# An antibody Fv against subunit IIB of a cellobiose transporter

The target was subunit IIB of a phosphotransferase system (PTS) cellobiose transporter from Bacillota, possibly a single domain of the full protein.

Target sequence: MKKVLIICAAGMSSSLIAKKTTDFFKTKNVPIELDATTVSKAPQLIQRGDFDFYLVSPQAKMSYEGLAKEAEKMGLPIDNIPPQSYIPTEAGITSLAKQVFTQLKPQLQAEK

The site centred on the end of a target helix bearing Glu72, Lys73 and Met74, and on the following loop, Gly75 to Pro77. Nearby lay the target's Gln47 to Asp52 segment and a helical stretch from Gln103 to Glu111.

Starting Fv, with heavy-chain (VH) and light-chain (VL) domains: VH: QVQLVQSGAELKKPGSSVKVSCKASGYNTEYFVINWVKQAPGQGLEWIGRIDIRHGWTHYNQDFKDKATLTVDKSTNTAYMELSSLRSEDTAVYYCARRRKRRFADWGQGTLVTVSS VL: DIQMTQSPSTLSASVGDRVTITCKASENIDDHLSWYQQKPGKAPKLLIYGASTLRTGVPSRFSGSGSGTDFTLTISSLQPDDFATYYCGQANPDSATFGQGTKVEVK

Modelled complex:
């Protein structure tokens, strides 16, 4: 199971998007799970190292560089979510799932 | 497969410098954080510092701050370590290693640097 | 700086023996401890991370335990391939330190 953390300014939207994208991967039998947190909590969660990929919501883009420094210390990838992927519609969730799968596909195949 | 391939052995005179390379290949190489580790003959492992490929951000062990300089060429996914003002105590095998979370998951094969008069 | 102290420094053992190596950290590192195996002329190889998680492909005769400051690597039945030097290590976000190593050699 690979774990992804969405980092946002507002927790409610990110929790819904994380849940829907996790459910999308479940329907495809892909072992990827998403969770969500806020910018203020993210540095501690990155330092714990429980996640394989970090995503920064469009509303939290100004925090990206500081969060990237924390993820870099741990050797883990981090990216911004495009606004069109941060919408809890079928099209938005599919787009986000594609971004996540593209990043994690090599790791899933390598199993390391 | 993640691989780290280092440059070959170096024989150097005291006072000179040496630049060791570490080429990363595999998946997600732009997110790699390359750490450098010294192993003197018959000795253990000593951390030198780290550099990320994507941004070139560095952090050094204070004991090596004036000895080692870390750089990266992100177009080739290659990290470099330059050792300056070489002395006999700099004779060692130098490893590069990829950090993943709180561990060094992948290691290069090592580069022997020998400093002799 | 977090100091890592291994014992013993050298261990003589025979094939089939149970081998135990200990590692003590100078301060609490939770379960953020790794074990590495190194054979002469080769790079270190990660065996165990998170104190007790075996890396994929590592034989089940290897196990790790501990948390906080005291950690143990155990080889339940030593095999010829296991004669090597073992290092514990920690890598917090800003540094890394290793134990001095334990050489496991033929009795």
């Amino acid at each position: 199971m690979k774990k992804v953390l969405i980092i946002c300014a507002a927790g409610m939207s990110s929790s819904l998007i994380a849940k829907k994208t996790t459910d999308f991967f479940k329907t495809k039998n892909v072992p990827i799970e998403l969770d969500a947190t806020t910018v203020s909590k993210a540095p501690q969660l990155i330092q714990r190292g429980d996640f394989d990929f970090y995503l920064v919501s469009p509303q939290a883009k100004m925090s990206y560089e500081g969060l990237a420094k924390e993820a870099e210390k741990m050797g883990l990838p981090i990216d911004n979510i495009p606004p069109q992927s941060y919408i809890p519609t079928e099209a938005g969730i599919t787009s986000l799932a594609k971004q996540v799968f593209t990043q994690l596909k090599p790791q899933l195949q390598a199993e390391k | 497969q993640v691989q780290l391939v280092q440059s070959g052995a170096e024989l150097k005179k005291p006072g000179s410098s040496v630049k060791v390379s570490c080429k990363a290949s595999g998946y997600n190489t732009e997110y790699f954080v390359i750490n450098w580790v010294k192993q003197a003959p018959g000795q253990g492992l000593e951390w030198i510092g780290r550099i990320d490929i994507r941004h070139g951000w560095t952090h050094y062990n204070q004991d090596f701050k004036d000895k080692a300089t870390l750089t990266v060429d992100k177009s080739t996914n290659t990290a470099y370590m330059e050792l300056s003002s070489l002395r006999s105590e700099d004779t060692a095998v130098y490893y590069c290693a990829r950090r993943r979370k709180r561990r060094f998951a992948d290691w290069g094969q090592g580069t022997l640097v020998t400093v002799s008069s | 700086d977090i100091q890592m102290t291994q014992s013993p420094s050298t261990l003589s053992a025979s094939v089939g023996d149970r081998v135990t190596i200990t590692c003590k950290a100078s301060e609490n590192i939770d379960d953020h401890l790794s074990w590495y195996q190194q054979k002469p002329g080769k790079a270190p190889k990660l065996l165990i991370y998170g104190a007790s998680t075996l890396r994929t492909g590592v034989p089940s005769r290897f196990s790790g335990s501990g948390s906080g400051t005291d950690f143990t690597l155990t080889i339940s039945s030593l095999q010829p391939d296991d004669f090597a030097t073992y290092y514990c290590g920690q890598a917090n976000p800003d540094s890394a330190t290793f134990g001095q190593g334990t050489k496991v050699e033929v009795k």

Residues are numbered sequentially along each chain, not by an antibody convention. The structures were computed, so every effect on binding described here is a prediction and not a measurement. Each variant was compared with its parent, the best design up to that point.

## Around the target's Glu72 and Lys73

The heavy-chain Asp52→Glu variant, in CDR-H2, was a keeper: it was predicted to bind better and became the parent. Asp52 had rested against the target's Glu72, placing like charges together. The longer glutamate lost that packing but remained near the same charge. Meanwhile, heavy-chain Tyr31 gained packing on target Glu72 and Leu76, and heavy-chain Lys101 lost a hydrogen bond to the target's Gly49 backbone. Better seating of Tyr31 may have helped, but the contacts gave no clear explanation.

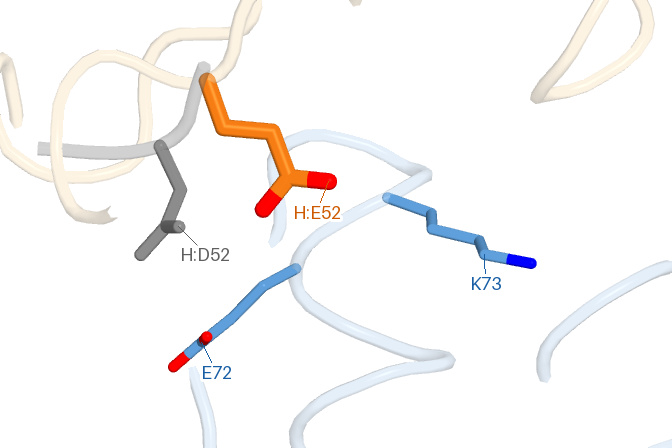
Heavy-chain Asp52→Glu near target Glu72 and Lys73, with the old side chain gray, the new one orange and target residues blue. Each close-up shows one of several predicted models, with close polar atoms joined by dashes; only those that persist from model to model count as bonds in the text.

Under heavy-chain Val33→Ala with light-chain Pro93→Tyr, the predicted interaction was essentially unaffected, and the parent stayed. Position 33, in CDR-H1, only grazed the target with either side chain. In CDR-L3, Pro93 had lain against target Lys73 and Met74. Tyrosine gave up Met74, packed against target Gln47, Glu70 and Lys73, and hydrogen-bonded to Glu70 and Lys73. Heavy-chain Tyr31 also exchanged its packing on target Glu72 for a hydrogen bond to Asp79. New polar contacts must repay the cost of displacing water, which may be why they brought no net benefit.

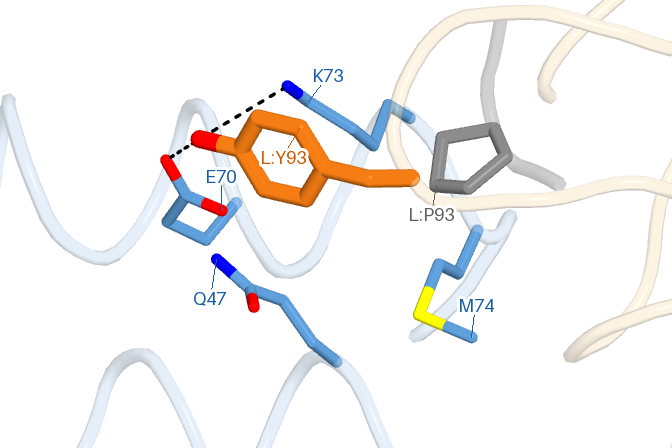
Light-chain Pro93→Tyr with target Gln47, Glu70, Lys73 and Met74.

## CDR-H1, from the target's Pro77 to its Pro106 helix

With heavy-chain Tyr31→Leu, the modelled association seemed to hold, and the parent was retained. Tyrosine had covered target Glu72, Leu76 and Pro77, whereas leucine reached only Pro77. Heavy-chain Asn28 also lost its hydrogen bond to target Gln103. Across the interface, however, heavy-chain Arg102 and light-chain Asp30 engaged the target's Arg48, the aspartate through a salt bridge. These gains may have offset the losses.

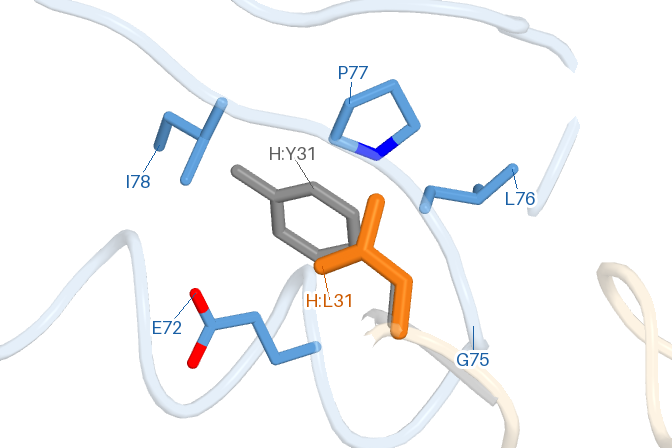
Heavy-chain Tyr31→Leu with target Glu72 and Gly75 to Ile78.

Against the target, the heavy-chain Tyr27→Leu variant was predicted to perform worse than the parent and was discarded. The tyrosine had lain across target Pro106, Gln107 and Ala110, while leucine touched only Pro106. A broad ring can span neighbouring turns of a helix, and the shorter, branched side chain probably covered too little of this surface.

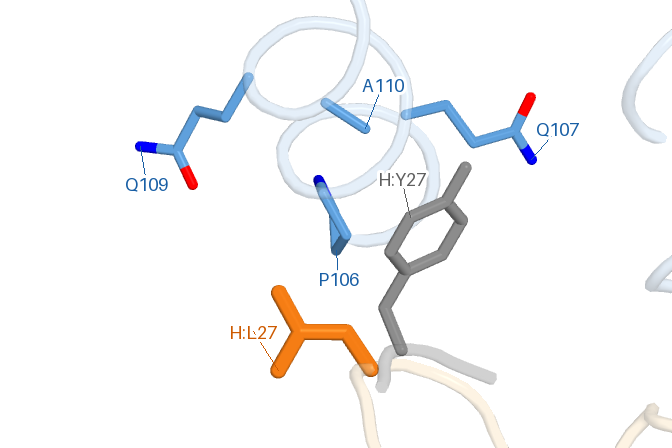
Heavy-chain Tyr27→Leu with target Pro106, Gln107, Gln109 and Ala110.

For heavy-chain Tyr27→Leu combined with heavy-chain His55→Lys, the verdict was much weaker predicted binding, and the pair was rejected. Leu27 again kept only target Pro106. In CDR-H2, Lys55 replaced histidine's hydrogen bond to target Glu72 with a salt bridge. Yet heavy-chain Asn28 lost target Gln103, and heavy-chain Tyr31 lost Glu72 and Leu76. Since Leu27 alone had cost less, lysine appeared to add a penalty in this background, perhaps by unsettling CDR-H1.

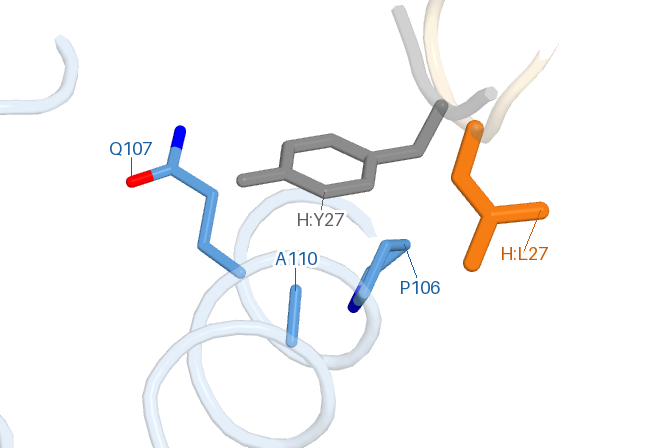
Heavy-chain Tyr27→Leu, as modelled in the double variant, with target Pro106, Gln107 and Ala110.

In short, heavy-chain Tyr27→Arg with heavy-chain Arg99→Lys pushed predicted binding sharply downward, so neither was kept. Arg27 retained target Pro106 and hydrogen-bonded to Gln109, but left Gln107 and Ala110 uncovered. In CDR-H3, Arg99 had packed against target Met74, which lysine only brushed. Lysine preserves the charge but lacks arginine's flat guanidinium group, so shape may have mattered. The loss could not be apportioned between the mutations.

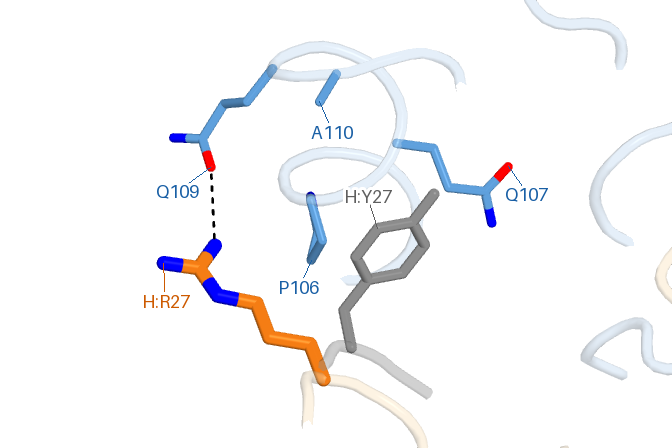
Heavy-chain Tyr27→Arg with target Pro106, Gln107, Gln109 and Ala110.

## CDR-H3 and its neighbours at the target's Asp52 and Met74

The variant with heavy-chain Arg100→Tyr and light-chain His32→Tyr was predicted to bind better and was kept as the new parent. Arg100 had formed a salt bridge with target Asp52, but also sat near the positively charged target Lys2. Tyr100 hydrogen-bonded to Asp52 and preserved both the hydrogen bond to target Gln107 and the packing on Leu76, without that repulsion. In CDR-L1, Tyr32 contacted target Arg48 much as histidine had. Heavy-chain Tyr31 gained a hydrogen bond to the target's Ile78 backbone. Relief of charge repulsion was a plausible explanation, although neither mutation was tested alone.

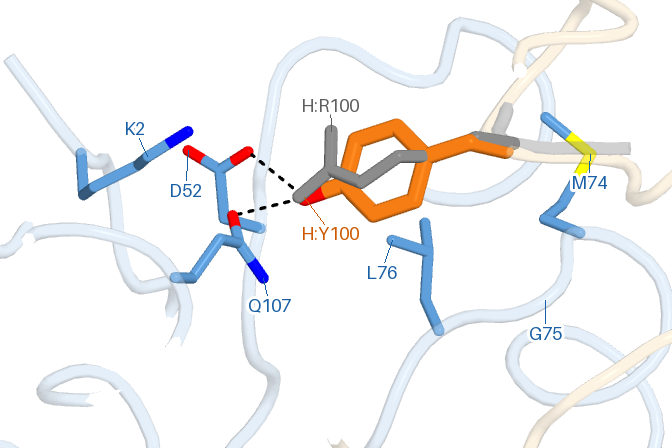
Heavy-chain Arg100→Tyr with target Lys2, Asp52, Met74, Gly75, Leu76 and Gln107.

Under heavy-chain Tyr31→Asn with heavy-chain Lys101→Phe, the modelled interaction was disfavoured, and the parent stood. Asn31 kept only target Pro77, losing Glu72, Leu76 and the Ile78 backbone bond. Phe101 preserved the backbone-to-backbone hydrogen bond with target Met74 and spread its packing toward Gln47 and Arg48, but could not replace lysine's salt bridge to target Asp52. Heavy-chain Tyr100 lost its bond to Asp52 as well. Depriving that carboxylate of these partners may have outweighed the added packing, though Asn31 could have contributed.

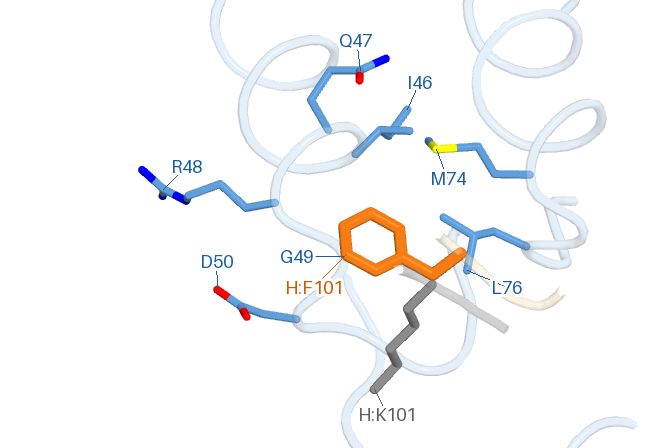
Heavy-chain Lys101→Phe with target Ile46 to Asp50, Met74 and Leu76.

With heavy-chain Lys101→Leu and light-chain Asp94→Trp, the predicted association deteriorated severely, and the variant was set aside. In the parent, Lys101 had paired with target Asp52 and Asp94 with target Lys73. Both replacements were uncharged and hydrophobic. The variant could not be placed reliably on the target, so its contacts were unknown, but removing these complementary charges was a likely cause.

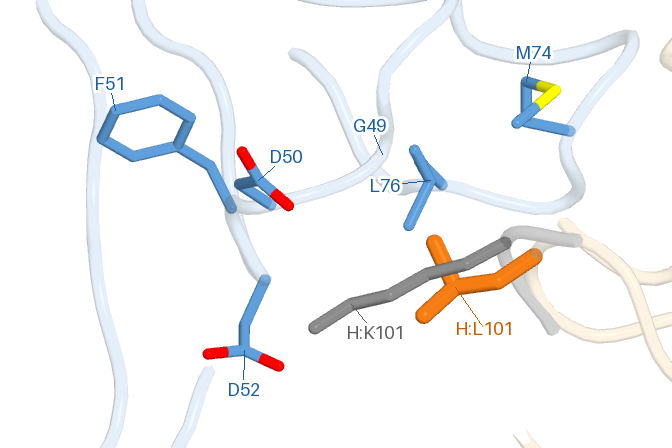
Heavy-chain Lys101→Leu with target Gly49 to Asp52, Met74 and Leu76.

The variant carrying heavy-chain Arg50→Glu and heavy-chain Arg99→Gly performed far worse than the parent in the prediction and was dropped. Arg50, in CDR-H2, had made only glancing contact with target Lys73, while Arg99 had rested on Met74. No dependable binding arrangement emerged. Glycine removes the side chain and loosens the backbone, which may have disturbed CDR-H3, but the charge reversal at position 50 could also have been responsible.

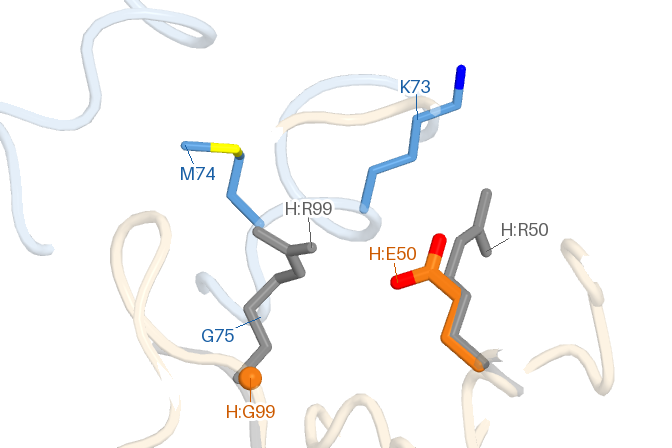
Heavy-chain Arg99→Gly and Arg50→Glu, laid onto the earlier design's pose, with target Lys73, Met74 and Gly75.

As for heavy-chain Val33→Phe with heavy-chain Arg99→Ser, the expectation was far poorer binding, and the parent remained. Val33 had packed on target Lys73 and Arg99 on Met74, but the variant's position on the target was uncertain. Phenylalanine may have crowded the end of the helix, and serine was probably too short to cover the methionine. Each replacement of Arg99 had accompanied a large predicted loss, though always alongside another mutation.

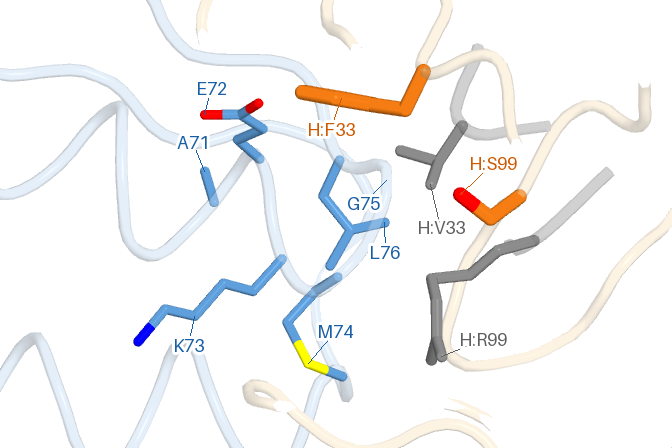
Heavy-chain Val33→Phe and Arg99→Ser with target Ala71 to Leu76.

## The edge at the target's Gln47 and Arg48

Heavy-chain Arg102→Ser together with light-chain Tyr32→Leu moved predicted binding downward and was not carried forward. Arg102 had hydrogen-bonded to the target's Gln47 backbone and packed on Met74. Tyr32 had packed on target Arg48 and bonded to its backbone. Both replacements made only marginal contact, and heavy-chain Trp57 lost its packing on target Lys69. This edge seemed to need reach and hydrogen bonding together: serine lacks the length, and leucine the polar group.

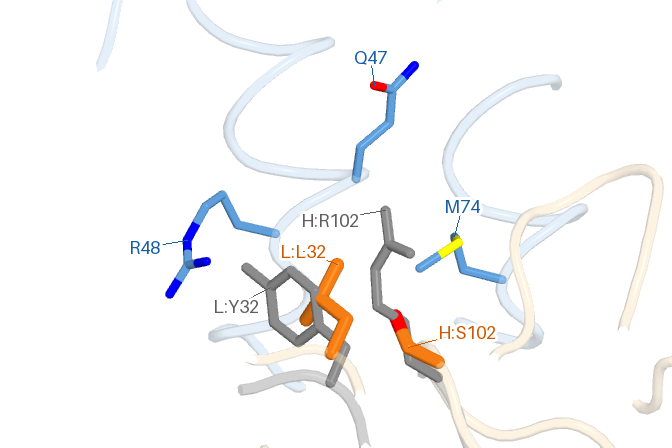
Heavy-chain Arg102→Ser and light-chain Tyr32→Leu with target Gln47, Arg48 and Met74.

## CDR-H2 and the light-chain loops

The heavy-chain Arg54→Tyr variant was one to drop, with weaker predicted binding. Arg54 had formed a salt bridge with target Glu72, whereas tyrosine found no lasting contact. Heavy-chain Tyr31 lost its bond to the target's Ile78 backbone, and light-chain Pro93 lost target Lys73. New contacts to target Arg48, from heavy-chain Arg102 and light-chain Tyr32, did not compensate. This single mutation suggested that the acidic helix face favoured a positive partner at position 54.

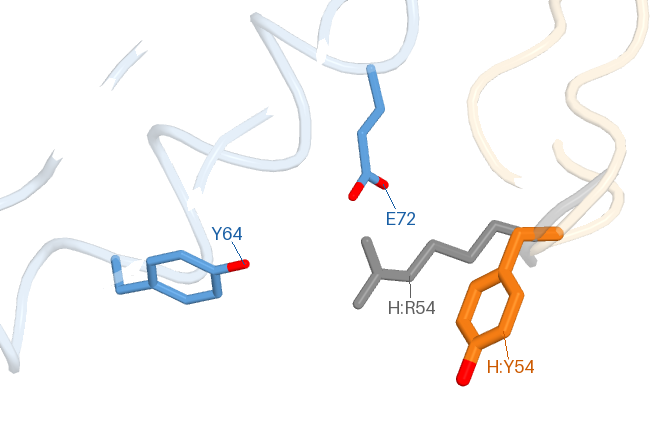
Heavy-chain Arg54→Tyr with target Tyr64 and Glu72.

Under heavy-chain His55→Arg with light-chain Tyr32→His, the predicted interaction was favoured, and this variant became the parent. His55 had hydrogen-bonded to target Glu72, while Arg55 formed salt bridges with both Glu65 and Glu72. The light-chain mutation restored the starting histidine, which kept the bond to the target's Arg48 backbone but lost the packing. Arginine was the likelier contributor, though it was not isolated. Since Lys55 had paired only with Glu72 and fared poorly in its own background, spanning the glutamates may have mattered more than charge alone.

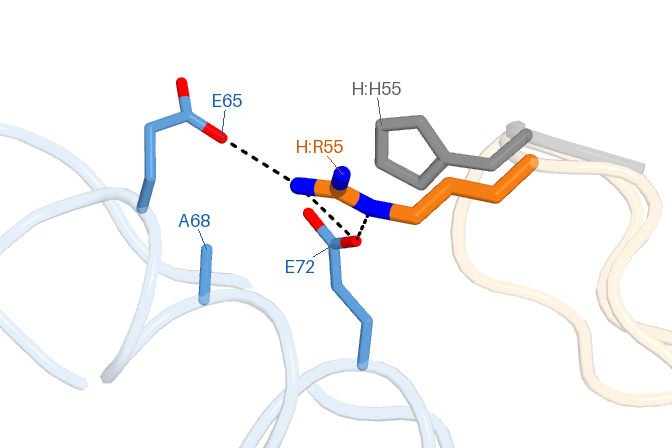
Heavy-chain His55→Arg with target Glu65, Ala68 and Glu72.

With light-chain Asp31→Asn and light-chain Arg55→Gln, modelled binding seemed to hold steady, and the parent was unchanged. Neither position, in CDR-L1 and CDR-L2 respectively, contacted the target consistently before or after mutation. Their charges were probably too remote to matter much.

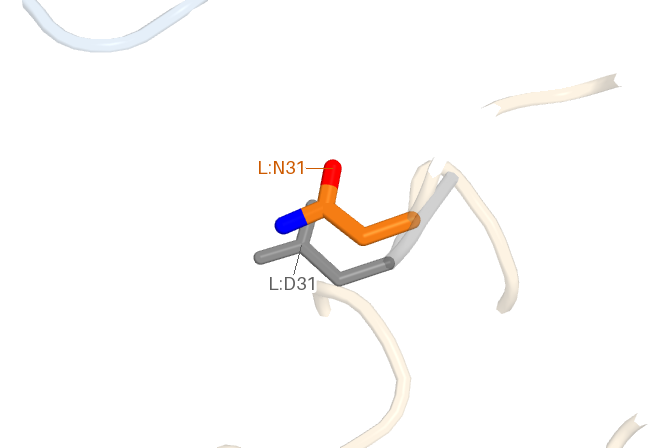
Light-chain Asp31→Asn, with no target residue close enough to be drawn.

## What the target favoured

The best design carried heavy-chain Asp52→Glu, His55→Arg and Arg100→Tyr, with the light chain back at its starting sequence. It was predicted to bind far better than the starting Fv, and its interface was modelled with confidence.

Final sequence: VH: QVQLVQSGAELKKPGSSVKVSCKASGYNTEYFVINWVKQAPGQGLEWIGRIEIRRGWTHYNQDFKDKATLTVDKSTNTAYMELSSLRSEDTAVYYCARRYKRRFADWGQGTLVTVSS VL: DIQMTQSPSTLSASVGDRVTITCKASENIDDHLSWYQQKPGKAPKLLIYGASTLRTGVPSRFSGSGSGTDFTLTISSLQPDDFATYYCGQANPDSATFGQGTKVEVK

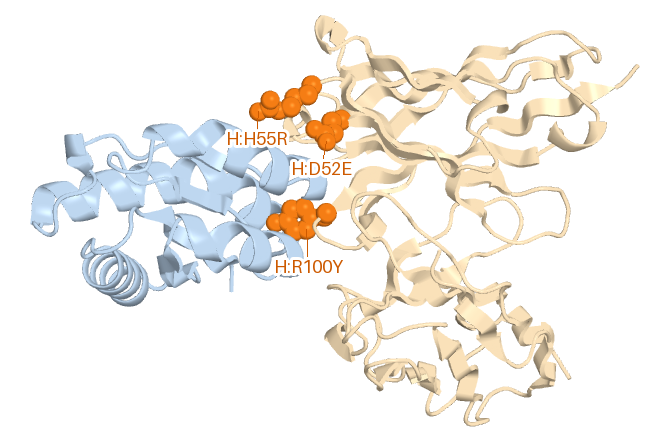
The whole final complex, with the target pale blue, the binder pale orange and side chains that differ from the start as orange spheres.

The predictions favoured a broad aromatic ring at heavy-chain 27 over the target's Pro106 helix, and arginines at heavy-chain 54 and 55 facing its acidic helix. Glutamate was preferred to aspartate at heavy-chain 52, for unclear reasons. In CDR-H3, the favoured designs had Arg99 and Arg102 against target Met74, a neutral hydrogen-bonding Tyr100 near target Lys2 and Asp52, and Lys101 paired with that aspartate. On the light chain, they kept Asp94 opposite target Lys73 and a hydrogen-bonding ring at position 32.

Heavy-chain 31 tolerated leucine, and light-chain 93 tolerated tyrosine alongside heavy-chain Ala33, without predicted gain. The models argued against shrinking heavy-chain Tyr27 and against replacing salt-bridging residues with hydrophobic ones. With less certainty, because the mutations came in pairs, they also discouraged shortening the CDR-H3 arginines at 99 and 102 or adding bulk at heavy-chain 33.